Reading a nanobody interface on the toxin HigB-1

A helix-borne glutamate, ringed by side chains from the binder, marks this site on HigB-1, the plasmid maintenance system killer protein of Neisseria zoodegmatis. The binder is a nanobody of 116 residues. All structures and binding changes here are a computer model's predictions, not experimental observations.

Target: MIKSFKHKGLAIFFETGNKAGIQANHAEKLKLQLSALNRATSPRDVNAPGWQLHQLSGNLKDHWSIKVNGNWRITFRFNGNDVEVVDYQDYH

Starting nanobody: EVQLVESGGGLVQAGGSLRLFCAASGFTVSSYRMAWLRQAPGKRREWVALIAIAGYTLYADSVKDRFTISRDNAKNTVSLQMNSLKPEDTAIYFCARFDPFRVALWGQGTQVTVSS

Folding the sequences together gives this model.
Amino acid sequence: MIKSFKHKGLAIFFETGNKAGIQANHAEKLKLQLSALNRATSPRDVNAPGWQLHQLSGNLKDHWSIKVNGNWRITFRFNGNDVEVVDYQDYH
Amino acid sequence: EVQLVESGGGLVQAGGSLRLFCAASGFTVSSYRMAWLRQAPGKRREWVALIAIAGYTLYADSVKDRFTISRDNAKNTVSLQMNSLKPEDTAIYFCARFDPFRVALWGQGTQVTVSS
Repeated sequence: MIKSFKHKGLAIFFETGNKAGIQANHAEKLKLQLSALNRATSPRDVNAPGWQLHQLSGNLKDHWSIKVNGNWRITFRFNGNDVEVVDYQDYH
Repeated sequence: EVQLVESGGGLVQAGGSLRLFCAASGFTVSSYRMAWLRQAPGKRREWVALIAIAGYTLYADSVKDRFTISRDNAKNTVSLQMNSLKPEDTAIYFCARFDPFRVALWGQGTQVTVSS
């Protein structure tokens, strides 16, 4: 289950459907990815084709990343079966 | 029978405070996203405050630092403390249960009127 967000606009979108804090053309994919993250118990549960799941390095080595569109990614970490500090950024 | 019943609305002077209550039946409030929305005359219904299953809270910018959402799991209620009320806070206030991305259930609403 998703337990926390770093990105406020993404949190509002996940909780309410309000798109004001996200890229509107990402809404359908974010819905799929956030729904998958909320059900996930391990990183493999979000290893879908085209999502380009990979583990981050350096000070974020316990974090994972999946691709939204273009250079935009969702990053997150697991704490047991839960997902935390979900973020959403343009990584150009 | 899944039901939400709001109470605590009324008339208050600007700068005053009110506390709204939402009693839930047929489900446990801690298992769902619970929220307050409001609808002012002639306006669309807008989201005001939300408490997530995980316990974190989100607020609309217009009410941040003035309103506080909380839940009482023992009483199965959600409340909204409204401080420093302004005339633009005048609206019907609705308790709601959210599923991800959408409202799943509404209460009937309670009127809050803030006079200048």

Numbering runs sequentially along each chain, not by an antibody scheme. The glutamate is the target's Glu15. Every change is in the nanobody, and each variant is made from and compared with the current lead, initially the starting design.

Variant 1. Is binding to the target preserved in the R102N variant? Prediction: Yes, essentially preserved. Arg102 in CDR3 only grazes the target's Thr16, and asparagine does the same. Its length and positive charge appear to matter little, and the current lead stays.

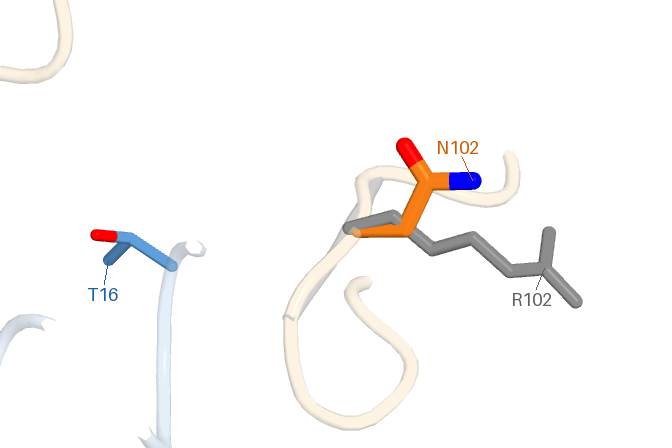
R102N beside target Thr16, with the old side chain gray, the new one orange and target residues blue. These views use one predicted model apiece and draw its polar contacts as dashes; the text counts only contacts that most of the models share.

Variant 2. Tell me if Y56F+L58N compromises binding. Prediction: Yes, severely, and no reliable complex emerges. In CDR2, Tyr56 lies against the target's Lys3, Ser4, Phe5 and Glu15 and hydrogen-bonds to Glu15, while Leu58 covers Ala11, Ile12 and Glu15. Phenylalanine lacks the hydroxyl and asparagine makes a hydrophobic contact polar; either could be responsible.

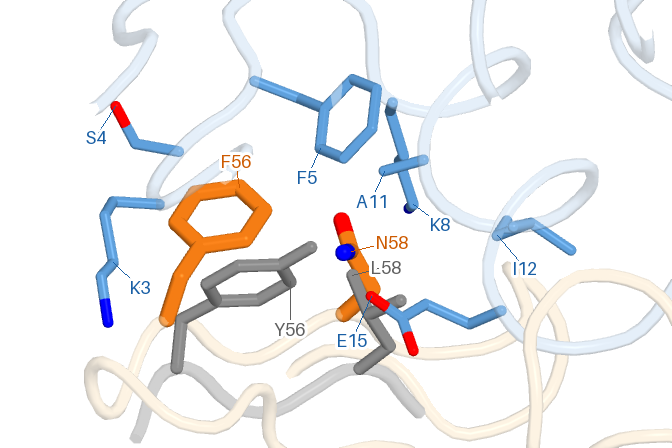
Y56F+L58N with target Lys3, Ser4, Phe5, Ala11, Ile12 and Glu15.

Variant 3. Is binding diminished in the P100L variant? Prediction: No, it is about the same. Pro100 in CDR3 has no consistent contact, whereas leucine reaches the target's Phe14. The added hydrophobic contact brings no clear benefit, so proline stays.

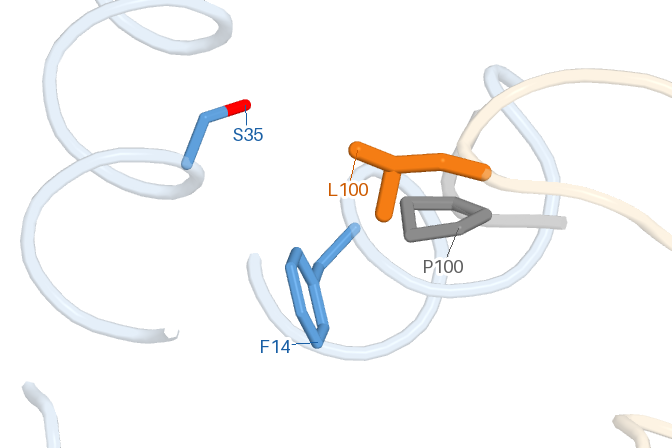
P100L with target Phe14 and Ser35.

Variant 4. Does F98Y cost us anything in binding? Prediction: No, it gains binding. Both rings rest on the target's Thr16 from CDR3, but with tyrosine the nanobody's Phe101 gains a backbone hydrogen bond to target Gly17. The added hydroxyl may help indirectly, by settling the loop. This variant becomes the current lead.

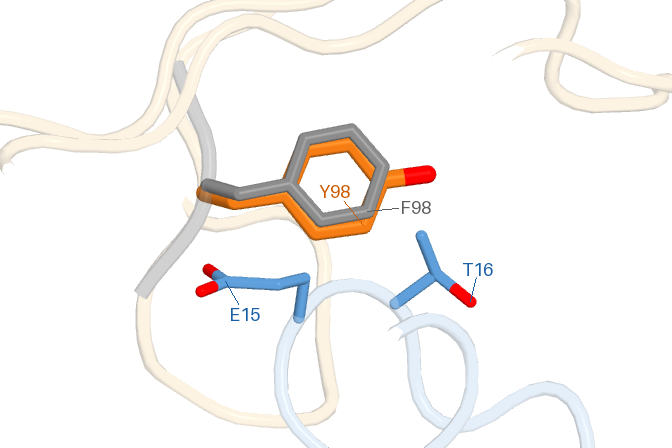
F98Y with target Glu15 and Thr16.

Variant 5. Is binding preserved with R102Q? Prediction: Yes, it is much the same. Arginine brushes the target's Thr16, and glutamine brushes both Thr16 and Glu15. As with asparagine, the position seems too peripheral to count for much, and the change is not kept.

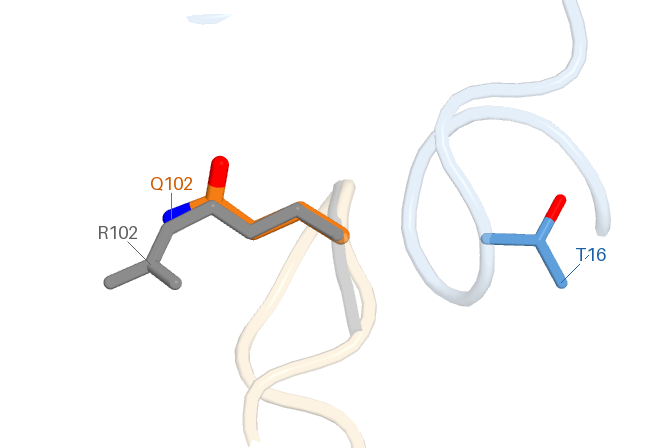
R102Q beside target Thr16.

Variant 6. Tell me if R33S+A54G compromises binding. Prediction: It doesn't; it strengthens it greatly. Arg33 in CDR1 lies against the target's Phe14 and Glu15 and forms a salt bridge with Glu15; serine offers Glu15 a hydrogen bond instead. In CDR2, Ala54 rests on target Lys3, which glycine hardly reaches. Elsewhere, the nanobody's Tyr56 gains packing on Ser4, Tyr98 on Glu15 and Pro100 on Phe14. Removing bulk may let the surfaces fit more closely, though neither change can be credited alone. Both pass into the current lead.

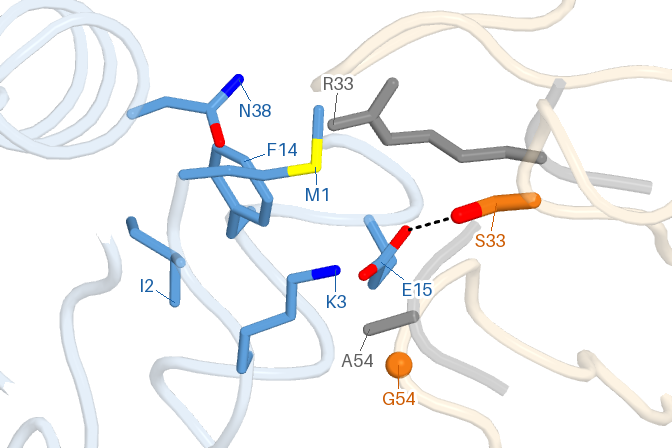
R33S+A54G with target Lys3, Phe14 and Glu15.

Variant 7. Is binding diminished in the F101L variant? Prediction: Yes, sharply. Phe101 in CDR3 nestles against the target's Phe13, Phe14, Lys31 and Leu34, with backbone hydrogen bonds to Phe14 and Gly17. Leucine loses Leu34 and touches Gly17 without bonding to it. The nanobody's Trp47, Leu58 and Pro100 also lose contacts, with Thr16, Glu15 and Phe14 respectively. This largely hydrophobic patch seems to need the reach and flat face of the ring.

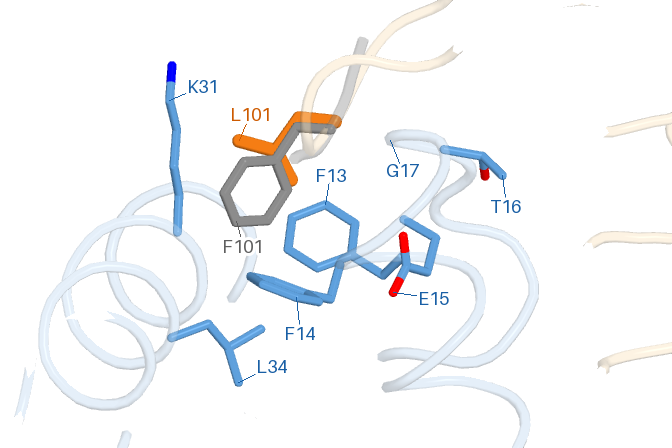
F101L with target Phe13, Phe14, Gly17, Lys31 and Leu34.

Variant 8. Does P100L cost us anything in the current lead, which now carries F98Y+R33S+A54G? Prediction: Yes, binding is weaker. Proline now touches the target's Phe14 itself, so leucine adds no new partner. Neighboring Phe101 gains a backbone hydrogen bond to target Glu15 and contact with Gly17, but loses Leu34. A change that was neutral earlier may now disturb a better-seated loop, and proline stays.

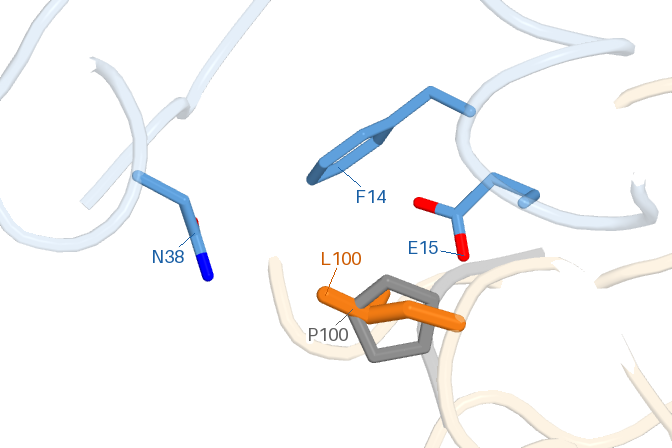
P100L with target Phe14, Glu15 and Asn38.

Variant 9. Is binding preserved in the Y56S variant? Prediction: No, it is greatly reduced, with no dependable docking. Serine keeps a hydroxyl but is probably too short both to bond with the target's Glu15 and to cover the loop from Lys3 to Phe5, as tyrosine does.

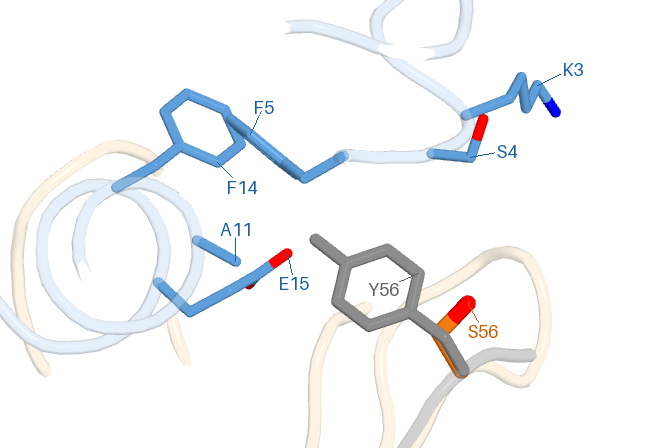
Y56S laid onto the earlier design's pose, with target Lys3, Ser4, Phe5 and Glu15.

Variant 10. Tell me if F101V compromises binding. Prediction: Yes, badly, and the nanobody finds no convincing placement. Valine is smaller even than leucine and presumably cannot fill the space among the target's Phe13, Phe14, Lys31 and Leu34. Being hydrophobic does not seem enough here.

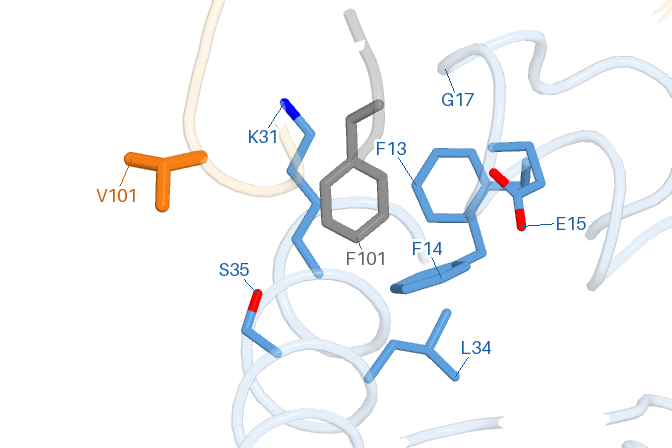
F101V laid onto the earlier design's pose, with target Phe13, Phe14, Lys31 and Leu34.

Variant 11. Is binding diminished with S33T+L50G? Prediction: Yes, heavily, leaving no trustworthy model of the complex. Ser33 hydrogen-bonds to the target's Glu15, and Leu50 in CDR2 presses against the same residue. Threonine's extra methyl could crowd that bond and glycine could leave a cavity, but their effects cannot be separated.

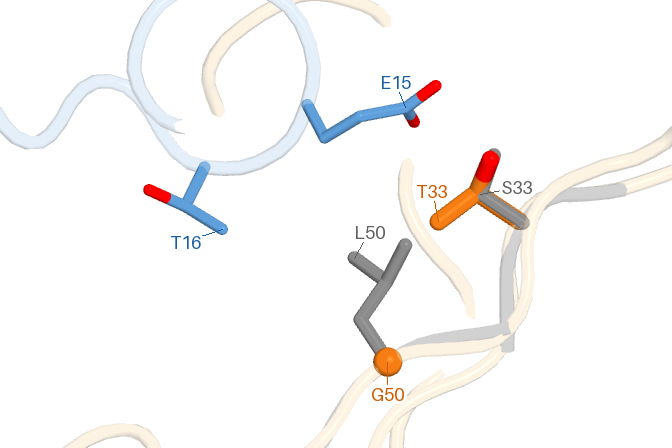
S33T+L50G laid onto the earlier design's pose, with target Glu15 and Thr16.

Variant 12. Does L50I+Y98F cost us anything? Prediction: Yes, a great deal of binding is lost. Isoleucine still touches the target's Glu15, and phenylalanine still touches Glu15 and Thr16, but the nanobody's Tyr56 and Leu58 stop packing on Glu15. Altered branching at 50, undoing the earlier gain at 98, or both may loosen the fit around the glutamate.

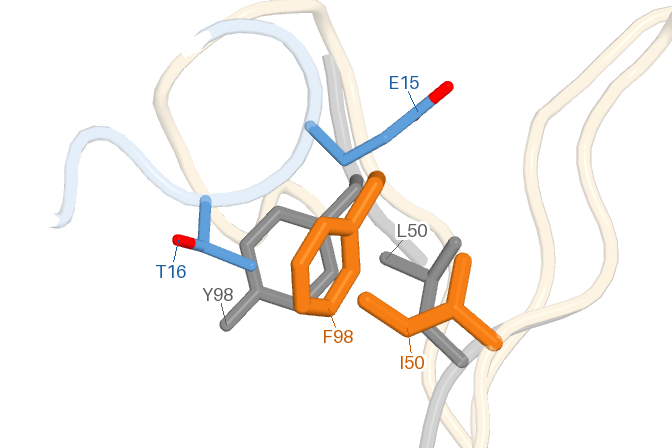
L50I+Y98F with target Glu15 and Thr16.

Variant 13. Is binding preserved in the A52I variant? Prediction: No, it falls steeply. Ala52 in CDR2 just skims the target's Glu15, while isoleucine presses on it. Meanwhile framework Trp47 loses target Ile12 and Thr16, and Tyr56 loses Lys3. The larger side chain probably acts as a wedge, making its own contact at the expense of others.

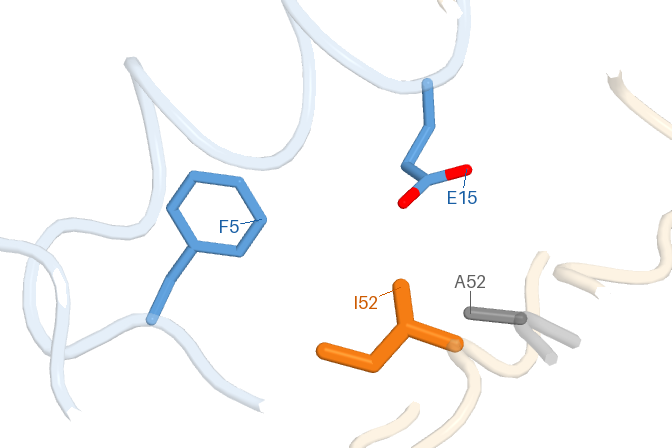
A52I with target Phe5 and Glu15.

Variant 14. Tell me if Y56D compromises binding. Prediction: Yes, severely, with no reliable bound arrangement. Aspartate gives up the ring that covers the target's Lys3, Ser4 and Phe5. It also puts a negative charge where tyrosine donates a hydrogen bond to Glu15, which likely adds repulsion to the lost packing.

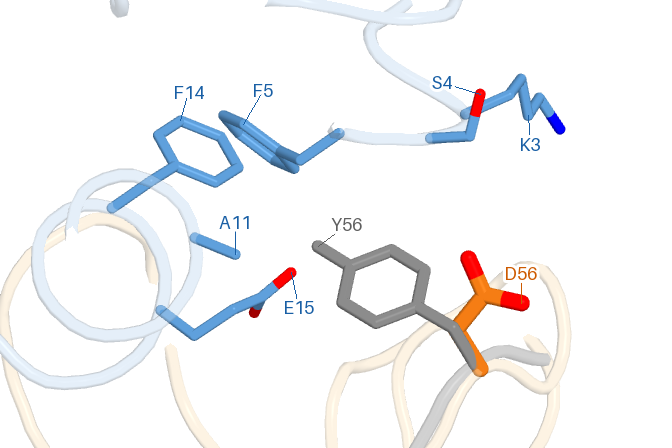
Y56D laid onto the earlier design's pose, with target Lys3, Ser4, Phe5 and Glu15.

Variant 15. Is binding diminished with Y56H+F101W? Prediction: Yes, drastically, and the docking is uncertain. Both positions stay aromatic, but histidine may fall short of the target's Glu15, and tryptophan may be too large for the patch around Phe13, Phe14 and Leu34. Either mismatch could account for the result.

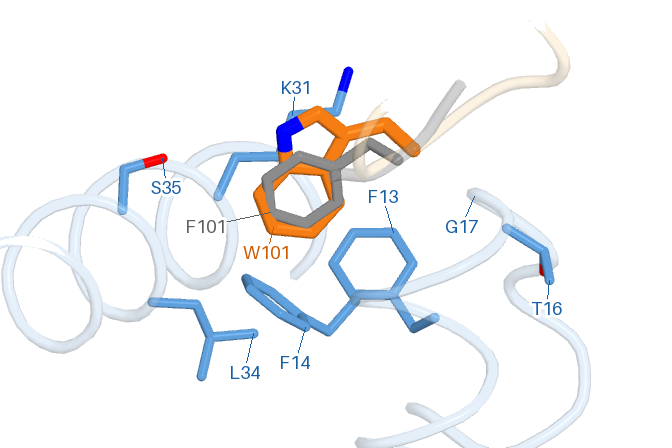
The F101W change with target Phe13, Phe14, Lys31 and Leu34.

Variant 16. Does Y98Q+F101L cost us anything? Prediction: Yes, binding drops sharply, and no credible complex forms. Glutamine removes the ring lying on the target's Glu15 and Thr16, and leucine removes the one reaching Leu34. F101L is already very damaging alone, so this says little about glutamine at 98.

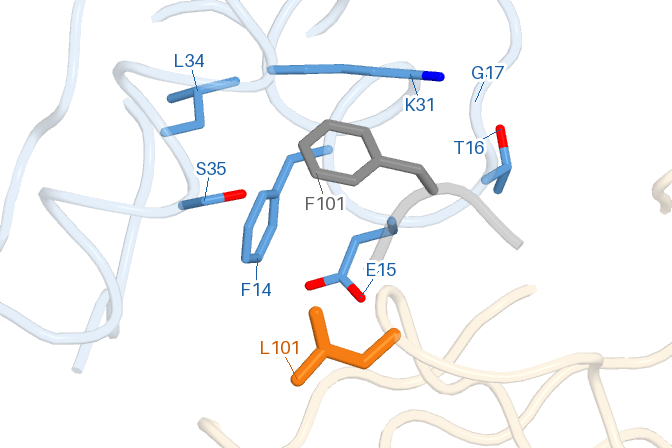
The F101L change laid onto the earlier design's pose, with target Phe14, Gly17, Lys31 and Leu34.

Variant 17. Is binding preserved in the A104S variant? Prediction: Preserved and improved. Neither alanine nor serine at this CDR3 position makes lasting contact with the target, so the contacts do not explain the gain. An effect on the loop's own shape is possible. This variant becomes the current lead.

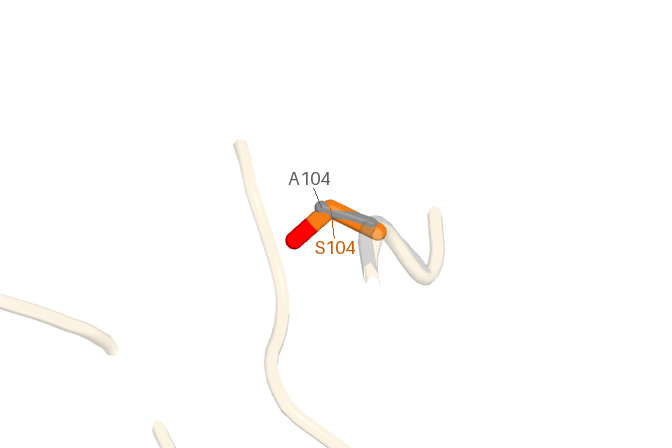
A104S, with no target residue close enough to be drawn.

Variant 18. Tell me if Y56T+Y59F compromises binding. Prediction: Yes, greatly. Threonine holds none of Tyr56's contacts with the target's Lys3, Ser4, Phe5 and Glu15. Also in CDR2, phenylalanine loses Tyr59's faint touch on target Lys8, and Leu58 slips off Glu15. The earlier single changes at 56 make that position the likelier cause, though Y59F is untested alone.

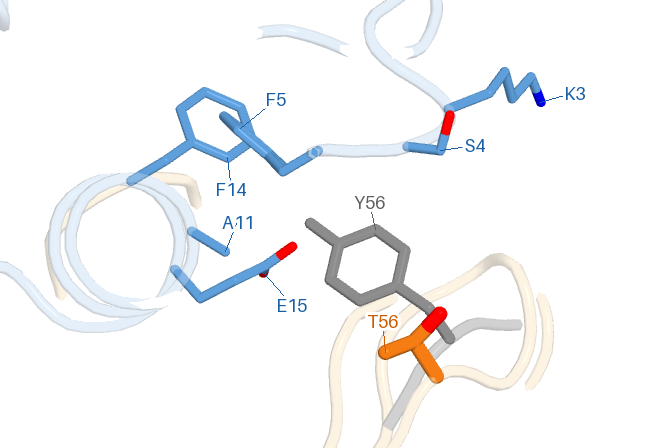
The Y56T change with target Lys3, Ser4, Phe5 and Glu15.

The best design overall is variant 17, carrying R33S+A54G+F98Y+A104S. It is predicted to bind far better than the start, and its interface is modelled with confidence.

Final nanobody: EVQLVESGGGLVQAGGSLRLFCAASGFTVSSYSMAWLRQAPGKRREWVALIAIGGYTLYADSVKDRFTISRDNAKNTVSLQMNSLKPEDTAIYFCARYDPFRVSLWGQGTQVTVSS

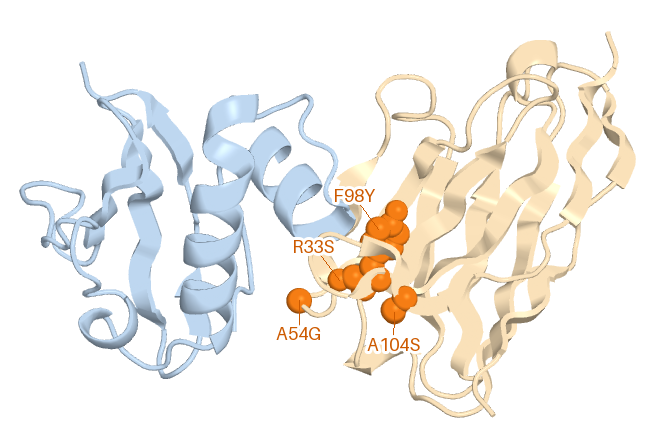
The final complex, with the target pale blue, the nanobody pale orange and side chains that differ from the start as orange spheres.

For this target, the predictions favor a close, uncrowded fit around Glu15. The nanobody's Ser33 and Tyr56 hydrogen-bond to it, while Leu50, Leu58 and Tyr98 pack around it. A salt bridge to the glutamate appears unnecessary. Small residues are favored at 33 and 54, judged as a pair, and at 52, where added bulk is costly.

Two aromatic side chains appear to anchor the interface. Position 56 favors tyrosine, whose ring covers the target's Lys3 to Phe5 while its hydroxyl can reach Glu15. Position 101 favors phenylalanine, set against target Phe13, Phe14, Lys31 and Leu34. In support, the nanobody's Trp47 and Leu58 cover target Ile12, Tyr98 rests on Thr16, Pro100 on Phe14 and Ile53 on Met1. Serine is favored at 104 for unclear reasons, and 102 tolerates the polar replacements tried. Framework Lys64 sits near the target's like-charged Lys8, an untested possible weakness.

The predictions argue against short or acidic residues at 56, smaller aliphatic residues at 101, and any extra contact that displaces its neighbors.